# Lab notebook: a two-helix minibinder against RecX

The target is the regulatory protein RecX from Candidatus Blackburnbacteria; the sequence shown may be one domain of it.

Target: MPTITRLIQQKKQKRVNVYLDGKFAFGVTLESTLENHLKVGMELSTQKIEELRGKDYTDKIYVRLLSFASRRSHSKKEFEQWFRKKNVDPNIQDPLLARLSKVGLLNEEEFARWWVEQRVTFRSMPPKMLKMELRSKGIKDEIIEQVLQENEAPSEVELARKVLKKRFGKIPQNIRDLKEKKRIYDFLLRRGFSYSVIKDVLAGDSLEEYN

Starting design: MRRREKRELRREIEEILMQIIRLITEFIRKKKRFKRLLNRAKRLRRSSGGSSFRARRQITRIRREMRVDMELVIEKLVFYIRLLKEVRQELRSS

Predicted structure:
């Protein structure tokens, strides 16, 4: 069996380099060194070596996962995409997700709230489109409805007016030209605004010609 | 149990205690740093008057970063406390 000949600790990173039979073999954390009582002169079986390497791999992946998780809320689906992109061993994926969930970094409601707030603020996105995007992210309908009900965003009418002001430079009022009404109606409809909201924005002008 | 083995267990306890003290110090330092960052972000929100979403997003990001950094410290602290209990029990039974 290979024998530990040296253990070299890197103070800044709290990692220990393990040397077996005079040659560098692998690195571990200080915690692993203490937990396994690693000492110069100790013999390590092949099975123990693989166990220590496997634990170190999992811990390194978790640190990278935490970095990804820190920038914003993510859905479970986005974490699964991250695992695929990084070629993470399938056997450790569910345990890693459980660790994130335990510390509050995997929370579907928190992700949905963040998504809604971001899309409303930067895109003036109406509820119909918000629901569609959240479903595509794997969020359950009960969570979607709860998040939309509690959101303090501007009304759908106010969002429509904001989109119109951005597109046309001002909010159109007292429009008598049917071609212009149809153009504004089609524009808002393509953006996912409801018929009742489009009608309200056009100030009660006749929309029935297009229904 | 041999006197050498008891002496090695006592050395392990000293190392574990040093790591616990280091982690508590790191915890306090990080908590103070995040408190300052959070207070600054809250002051900028009040002075801006205009964009509550941008300020709220920054505050949320600081809180998530704090959660990540503190999680790493807390995980190690819990580990060392558990390990200390185990090594002390082994020394007592020897």
């Amino acid at each position: 069996m290979p024998t530990i000949t040296r253990l070299i600790q890197q103070k800044k990173q709290k990692r220990v380099n393990v040397y077996l039979d005079g040659k560098f073999a692998f690195g571990v954390t200080l915690e692993s060194t203490l937990e396994n009582h690693l000492k110069v002169g100790m013999e390590l079986s092949t099975q123990k070596i693989e166990e220590l390497r496997g634990k170190d791999y999992t811990d390194k992946i978790y640190v990278r996962l935490l970095s990804f998780a820190s920038r914003r809320s993510h859905s479970k689906k986005e974490f699964e995409q991250w695992f695929r992109k990084k070629n993470v061993d399938p056997n450790i994926q569910d345990p890693l997700l459980a660790r994130l969930s335990k510390v509050g970094l995997l929370n579907e409601e928190e992700f949905a709230r963040w998504w809604v707030e971001q899309r409303v603020t930067f895109r003036s996105m109406p509820p119909k489109m918000l629901k569609m995007e959240l479903r595509s992210k794997g969020i359950k309908d009960e969570i979607i409805e709860q998040v939309l009900q509690e959101n303090e965003a501007p009304s759908e009418v106010e969002l429509a007016r904001k989109v119109l002001k951005k597109r046309f430079g001002k909010i159109p009022q007292n429009i008598r030209d049917l071609k212009e009404k149809k153009r504004i109606y089609d524009f808002l409809l393509r953006r996912g605004f409801s018929y009742s909201v489009i009608k309200d924005v056009l100030a009660g002008d006749s929309l029935e010609e297009y229904n | 149990m041999r006197r050498r083995e008891k002496r090695e267990l006592r050395r392990e306890i000293e190392e574990i205690l040093m790591q616990i003290i280091r982690l508590i110090t790191e915890f306090i330092r990080k908590k103070k740093r995040f408190k300052r960052l959070l207070n600054r972000a809250k002051r900028l929100r009040r002075s801006s008057g205009g964009s509550s979403f941008r300020a709220r997003r920054q505050i949320t990001r600081i809180r998530r970063e704090m959660r990540v950094d503190m999680e790493l410290v807390i995980e190690k602290l819990v580990f060392y406390i558990r390990l200390l209990k185990e090594v002390r029990q082994e020394l007592r039974s020897s």

Every structure and every binding effect described here comes from computation; none has been measured.

## The Ser70 and Glu31 contacts of helix 2

In the first round, the Glu26Asp and Glu65Gln variant's predicted affinity for the target increases. Residue 26, in the binder's helix 1, has no steady contact with the target before or after. Residue 65, in helix 2, changes more: Glu65 only grazes the target's Ser70, while Gln65 hydrogen-bonds to it. That new bond may help, though the two replacements are not tested apart. Both are carried forward.

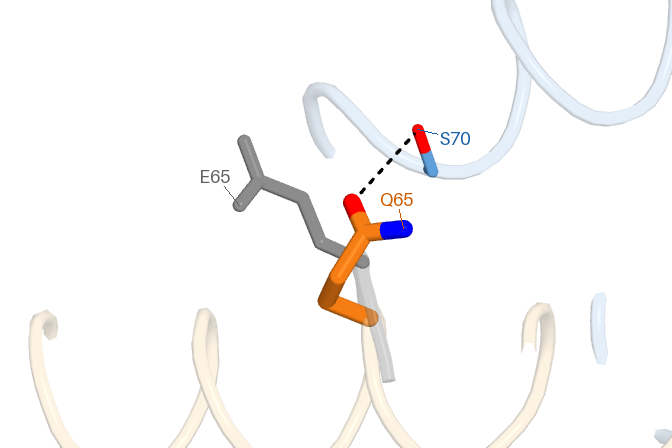
Close-up of Glu65Gln, with the old side chain in gray, the new one in orange and the target's Ser70 in blue. In every panel, a dashed line is a polar contact in that particular model; the text goes by what most predictions agree on, which may be fewer bonds.

The next round combines Phe53Gln, Arg57Lys, Lys76Asn and Tyr80Arg, all in helix 2. The predicted grip of this variant on the target loosens greatly, and the best design so far stays as it was. There, Phe53 lies against the target's Glu117, Arg57 has no steady contact, Lys76 forms a salt bridge with Glu31, and Tyr80 hydrogen-bonds to Glu31 and rests on Leu34. The variant has no reliable modelled pose, so its new contacts cannot be read. One likely cost is that neutral Asn76 cannot form a salt bridge with Glu31.

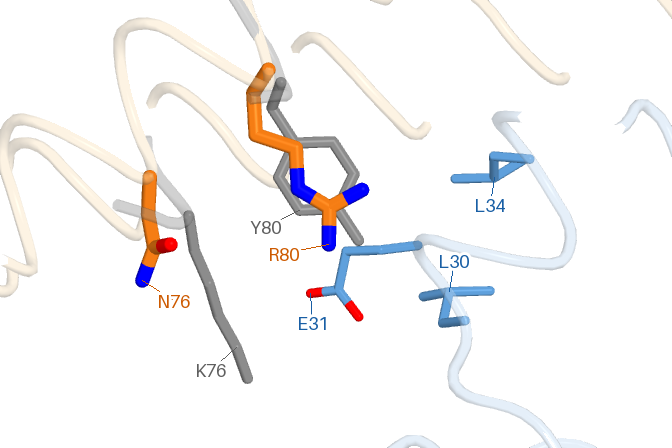
Close-up of Tyr80Arg and Lys76Asn, laid onto the earlier design's pose, near the target's Leu30, Glu31 and Leu34.

Arg64Leu and Glu71Ile, also in helix 2, yield a binder that, compared to the best design so far, is predicted to grip the target more firmly. Arg64 gives up a salt bridge with the target's Glu110 and hydrogen bonds to the backbone of Ala69, Arg72 and Leu105; Leu64 keeps the packing on Ser70 and Arg72. Glu71 touches Val103, and Ile71 covers both Val103 and Leu105. The greasy Ile probably suits those two side chains better than a charged Glu, but the pair is not separated. Both replacements are carried forward.

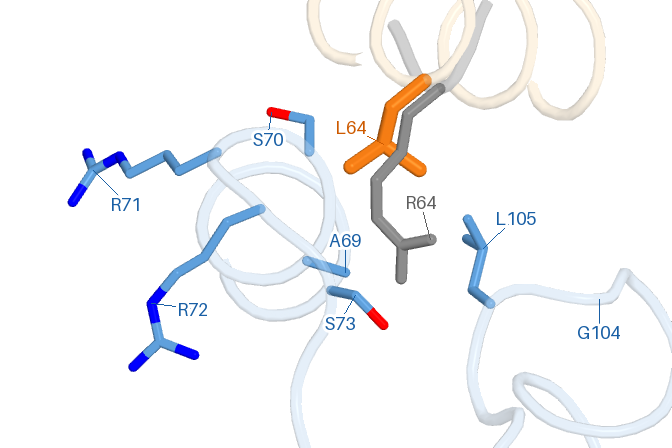
Close-up of Arg64Leu, with the target's Ala69, Ser70, Arg71, Arg72, Ser73, Gly104 and Leu105.

## The rim of helix 2 and the target's Glu35 and Arg99

The Arg54Tyr and Met70Arg variant's predicted affinity for the target is about maintained, and neither replacement is kept. Both helix 2 positions lack steady target contacts before and after, which fits the small effect. Elsewhere, the binder's Gln65 loses its hydrogen bond to Ser70, and Arg22 no longer sits near the like-charged Lys14.

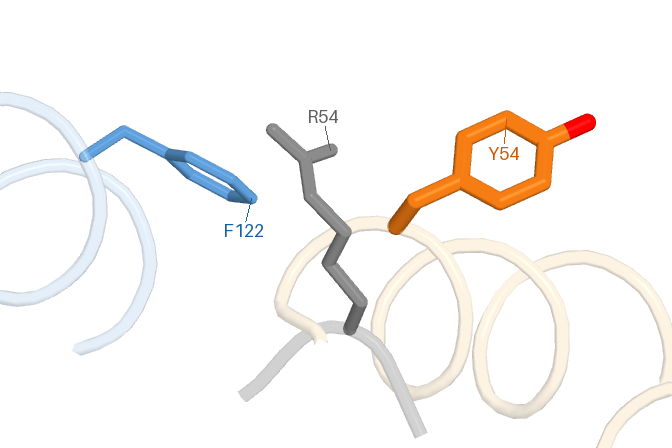
Close-up of Arg54Tyr, with the target's Phe122.

With Ile16Val in helix 1 and Leu64Phe, Lys76Arg and Phe79Glu in helix 2, the variant's grip on the target is predicted to loosen greatly. None of the four is kept. Val16, like Ile16, only brushes the target's Leu34. Phe64 shifts from Ser70 and Arg72 to Arg72 and Ser73. Arg76 loses the salt bridge that Lys76 makes with Glu31. Phe79 packs against Glu31 and Glu35, whereas Glu79 sits near Glu35, where two negative charges probably repel. The binder's Arg82 gains a salt bridge with Glu35, which evidently does not make up the loss.

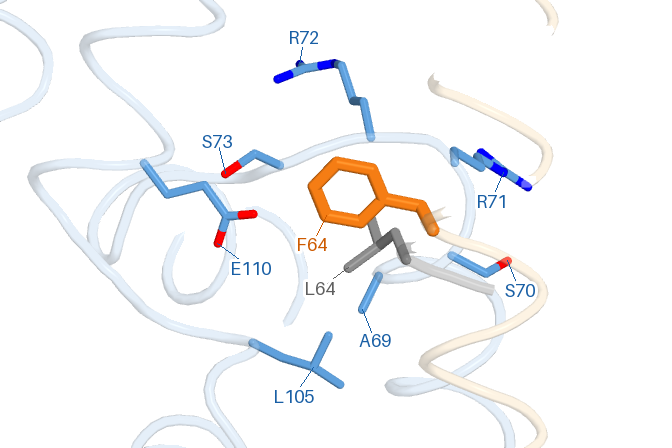
Close-up of Leu64Phe, with the target's Ala69, Ser70, Arg71, Arg72, Ser73, Leu105 and Glu110.

Glu8Asn in helix 1, with Arg57Phe, Ile71Glu and Glu75Lys in helix 2, yields a binder that, compared to the best design so far, is predicted to grip the target far less firmly. The best design stays unchanged. In it, Glu8 lies on the target's Lys39, Arg57 on Phe122, and Ile71 on Val103 and Leu105, while Glu75 contacts Tyr62 and forms a salt bridge with Arg99. The model settles on no dependable pose for the variant. Lys75 would probably be repelled by Arg99, but three other changes share the blame.

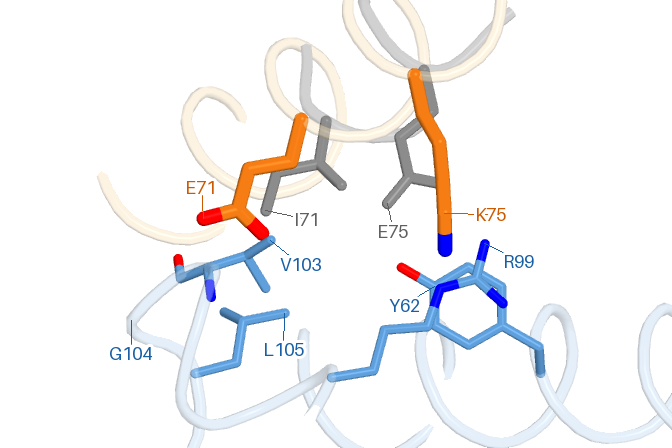
Close-up of Glu75Lys and Ile71Glu, laid onto the earlier design's pose, near the target's Tyr62, Arg99, Val103, Gly104 and Leu105.

## Both ends of helix 2 and its Leu66 contact

The Ile24Gly, Phe53Pro, Leu72Phe and Phe79Val variant's predicted affinity for the target increases, and all four replacements are carried forward. Position 24, in helix 1, has no steady contact either way. At the start of helix 2, Pro53 keeps the packing of Phe53 on the target's Thr121 and Phe122. Phe72 stays on Leu66, as Leu72 did. Val79 keeps Glu31 but leaves Glu35, to which the binder's Arg82 now forms a salt bridge. Against that, Tyr80 loses its hydrogen bond to Glu31 and Leu83 its packing on Leu34. The new pairing of opposite charges may help, but no single replacement can be credited.

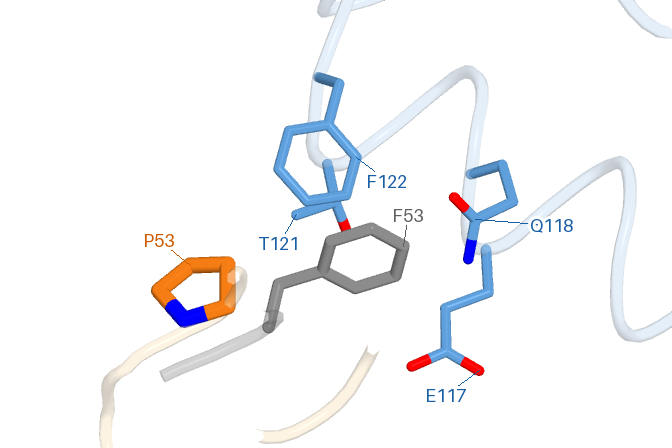
Close-up of Phe53Pro, with the target's Glu117, Gln118, Thr121 and Phe122.

Next come Glu15Asp in helix 1 and Val68Met in helix 2, and the predicted grip of this variant on the target loosens greatly. Neither is kept. In the best design so far, Glu15 packs on the target's Leu34, and Val68 on Leu66, Ser70 and Leu105. The variant's pose is too uncertain to read. Longer Met68 may fit poorly where compact Val68 touches three residues, though shorter Asp15 could matter too.

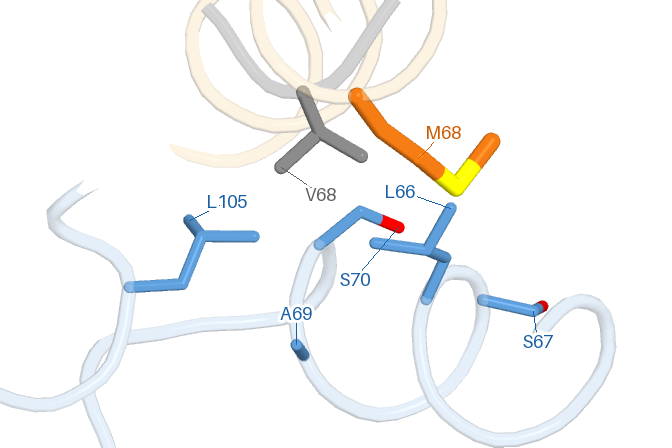
Close-up of Val68Met, with the target's Leu66, Ser67, Ala69, Ser70 and Leu105.

Ile16Thr in helix 1 and Tyr80Leu in helix 2 yield a binder that, compared to the best design so far, is predicted to grip the target less firmly. They are dropped. Ile16 lightly touches the target's Leu34; Thr16 does not. Leu80 packs on Glu31 just as Tyr80 does. The binder's Leu83 gains Leu34, while Val79 loses Glu31. These small exchanges do not clearly explain the decline.

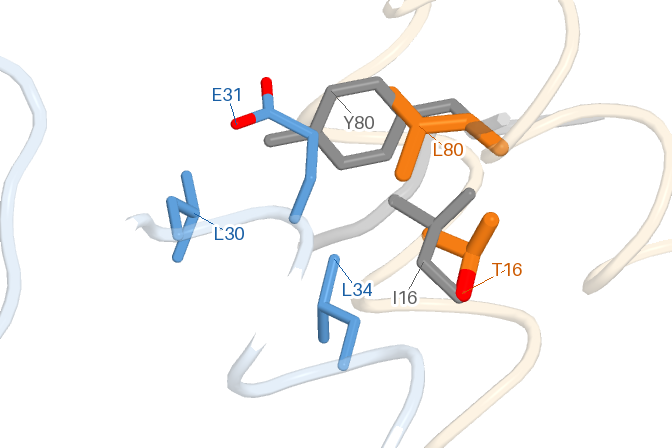
Close-up of Tyr80Leu and Ile16Thr, with the target's Leu30, Glu31 and Leu34.

## The Lys39 contact and the Tyr62–Arg99 site

The variant with Glu8Ala and Leu9Val in helix 1 and Ile71Leu and Lys76Glu in helix 2 has a greatly decreased predicted affinity for the target. The best design so far stands. Its Glu8 and Lys76 form salt bridges with the target's Lys39 and Glu31, its Ile71 packs on Val103 and Leu105, and its Leu9 has no steady contact. No trustworthy pose emerges for the variant. Glu76 would probably be repelled by Glu31, though the four changes cannot be told apart.

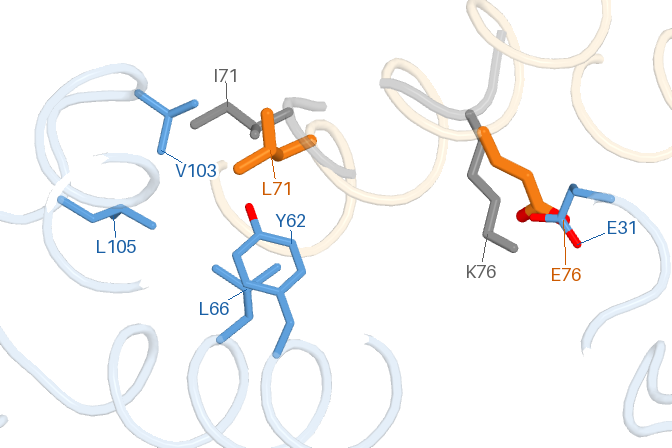
Close-up of Ile71Leu and Lys76Glu, with the target's Glu31, Tyr62, Leu66, Val103 and Leu105.

Glu8Leu in helix 1 and Glu90Asp near the end of helix 2 give a variant whose grip on the target is predicted neither to tighten nor to loosen appreciably. Neither is kept. Leu8 loses the salt bridge with the target's Lys39, and Asp90 loses a faint touch on His37. Glu12 and Glu15 also lose their contacts with His37 and Leu34, while Leu83 gains Leu34. The Lys39 salt bridge therefore seems to contribute little here.

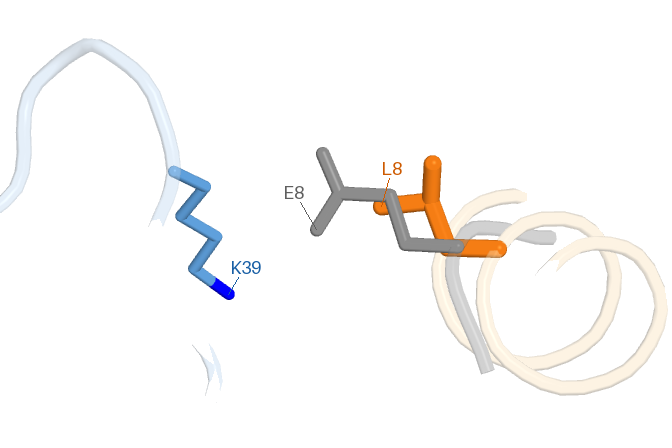
Close-up of Glu8Leu, with the target's Lys39.

Glu75Tyr and Arg82Lys, both in helix 2, yield a binder that, compared to the best design so far, is predicted to grip the target far less firmly. The best design is unchanged. Its Glu75 hydrogen-bonds to the target's Tyr62, packs on it, and forms a salt bridge with Arg99; its Arg82 pairs with Glu35. The variant's pose cannot be relied on. Lys82 keeps its positive charge, whereas neutral Tyr75 cannot form a salt bridge with Arg99, a probable part of the loss.

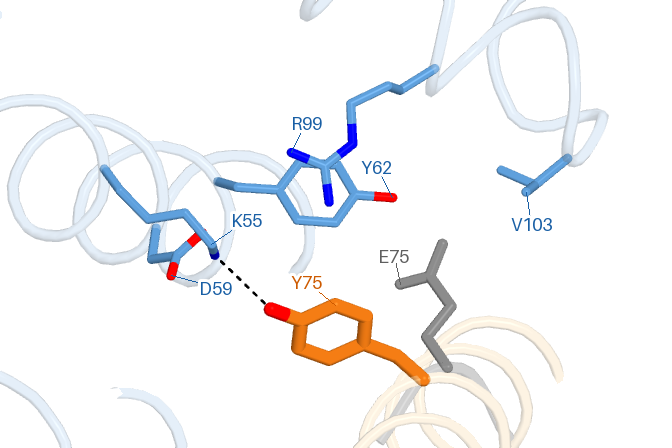
Close-up of Glu75Tyr, with the target's Lys55, Asp59, Tyr62, Arg99 and Val103.

## Lys14, His37 and Tyr62 of the target

The Arg22Thr and Arg54His variant's predicted affinity for the target is about maintained, and the best design so far is retained. In helix 1, Thr22 removes a positive charge from beside the target's Lys14 and barely reaches it. In helix 2, His54 packs on Phe122, which Arg54 only brushes. The binder's Glu15 loses Leu34. Relieving the like charges might be expected to help, but no clear gain appears.

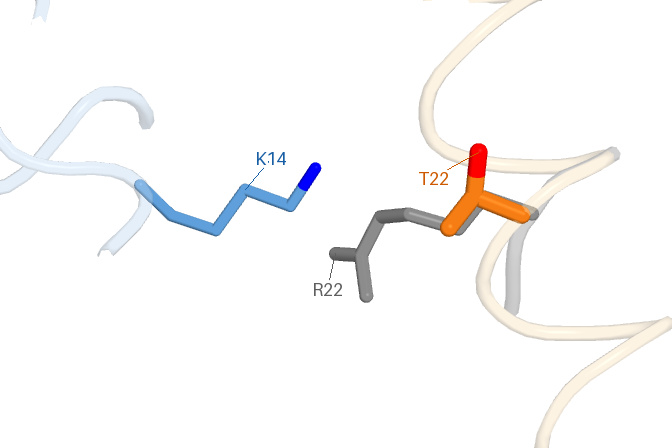
Close-up of Arg22Thr, with the target's Lys14.

With Leu9Gly and Glu12Ala in helix 1 and Val79Leu and Leu83Arg in helix 2, the variant's grip on the target is predicted to loosen. None is kept. Position 9 has no steady contact either way, and Leu79 stays on the target's Glu31. Arg83 leaves Glu35, packs on Leu34 and His37, and hydrogen-bonds to His37 and to the backbone of Leu34. Tyr80 also gains a hydrogen bond to Glu31. Against this, Ala12 loses the hydrogen bond to His37 and the packing on Leu34, and Glu15 leaves Leu34. Small, nonpolar Ala12 may be part of the cost; more contacts do not ensure a better prediction.

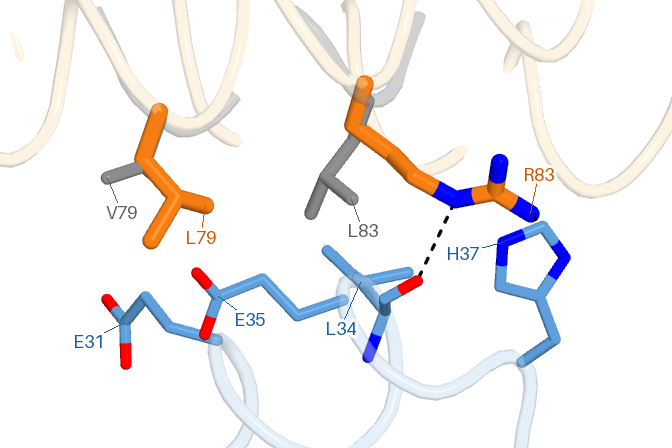
Close-up of Leu83Arg and Val79Leu, with the target's Glu31, Leu34, Glu35 and His37.

Glu75Val and Glu90Phe, in helix 2, yield a binder that, compared to the best design so far, is predicted to grip the target far less firmly. Both are dropped. Glu75 again starts with its contacts to the target's Tyr62 and Arg99, and Glu90 with a faint touch on His37. The variant gives no dependable pose. Val75 has no charge to offer Arg99, a likely weakness, though Phe90 may also contribute.

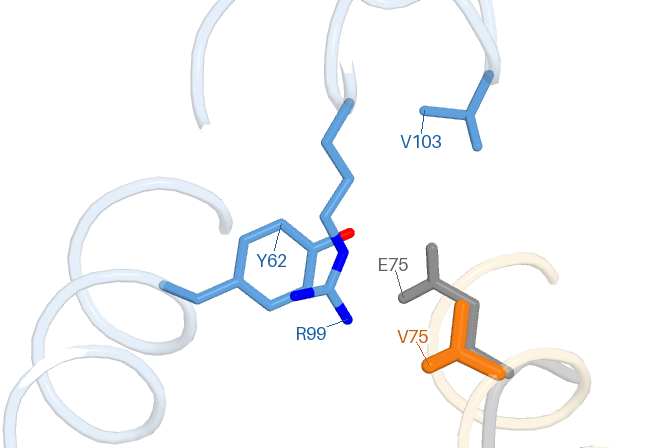
Close-up of Glu75Val, laid onto the earlier design's pose, near the target's Tyr62, Arg99 and Val103.

## The Gly104 loop, Glu110 and Trp114

The Pro53Ala, Leu64Phe, Arg67His and Glu90Leu variant, changed only in helix 2, has a greatly decreased predicted affinity for the target. The best design so far stays. Ala53 keeps the target's Phe122 but loses Thr121. Phe64 holds Ser70 and Arg72 and adds Ser73. Arg67 bonds to the backbone of Gly104 and forms a salt bridge with Glu110; His67 instead bonds to the backbone of Val103 and packs on Leu105. Leu90, like Glu90, only skims His37. Lys39 switches partner from Glu8 to Glu12. Losing the Glu110 salt bridge is a plausible main cost, but not an isolated one.

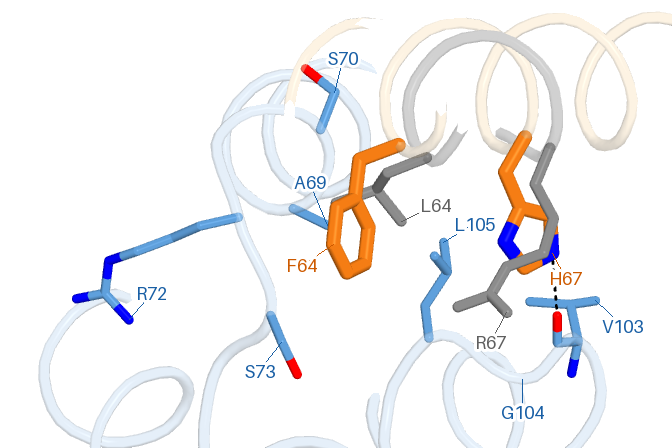
Close-up of Leu64Phe and Arg67His, with the target's Ala69, Ser70, Arg72, Ser73, Val103, Gly104 and Leu105.

Thr60Asn and Arg61Lys, in helix 2, give a variant whose grip on the target is predicted to stay about the same. Neither is carried forward. Asn60 loses a slight touch on the target's Trp114, and Lys61 grazes Arg71 as Arg61 does. Lys39 again moves from Glu8 to Glu12. With so little contact at stake, a small effect is unsurprising.

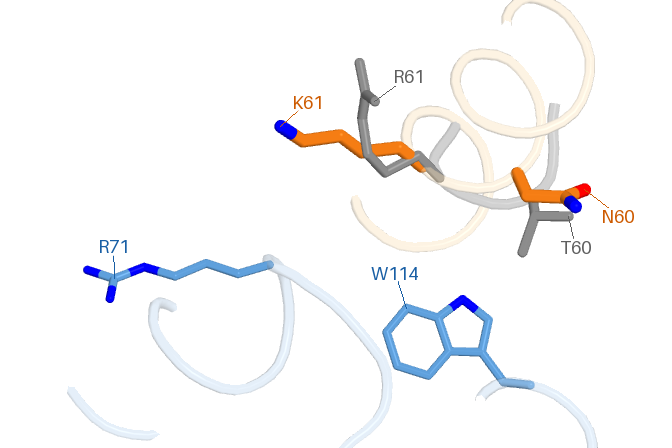
Close-up of Arg61Lys and Thr60Asn, with the target's Arg71 and Trp114.

## The whole interface

The overall best is the design built in the round with Ile24Gly, Phe53Pro, Leu72Phe and Phe79Val. It also carries Glu26Asp, Glu65Gln, Arg64Leu and Glu71Ile, and its predicted binding is far stronger than the starting design's.

Final design: MRRREKRELRREIEEILMQIIRLGTDFIRKKKRFKRLLNRAKRLRRSSGGSSPRARRQITRIRLQMRVDMIFVIEKLVVYIRLLKEVRQELRSS

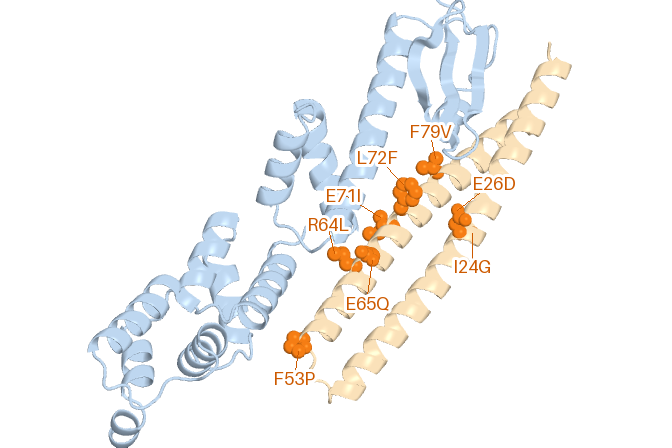
The whole final complex, with the target in pale blue, the binder in pale orange and the side chains that differ from the start as orange spheres.

## What this target wants from a binder

The predictions favor a helix 2 with a greasy stripe flanked by well-placed charges. Val68, Ile71 and Phe72 cover the target's Leu66, Val103 and Leu105, and Leu64 lies on Ser70 and Arg72. Compact or branched side chains look safest at 68 and 71: Met68, Leu71 and Glu71 each appear in much weaker variants, as does Phe64, twice.

Around that stripe, charge should be opposite to the target's. Position 75 favors Glu, facing Tyr62 and Arg99; Lys, Tyr and Val there all accompany large losses. Lys76 suits Glu31, and Asn, Arg and Glu fare badly in its place. Arg67 and Arg82 suit Glu110 and Glu35. An acidic residue at 79, beside Glu35, is best avoided, while Val79 serves well. Tyr80 is worth keeping, since variants with Arg or Leu there weaken. Nearly all these lessons come from combined replacements, so they remain provisional.

Helix 1 offers lighter support through Glu12, Glu15 and Gln19, near Leu30, Leu34 and His37. Positions 22, 54, 60, 61 and 70 tolerate the changes tried, and so does Glu8Leu, although Asn8 and Ala8 occur in much weaker combinations. Such edge positions promise less than the stripe and its charged neighbors.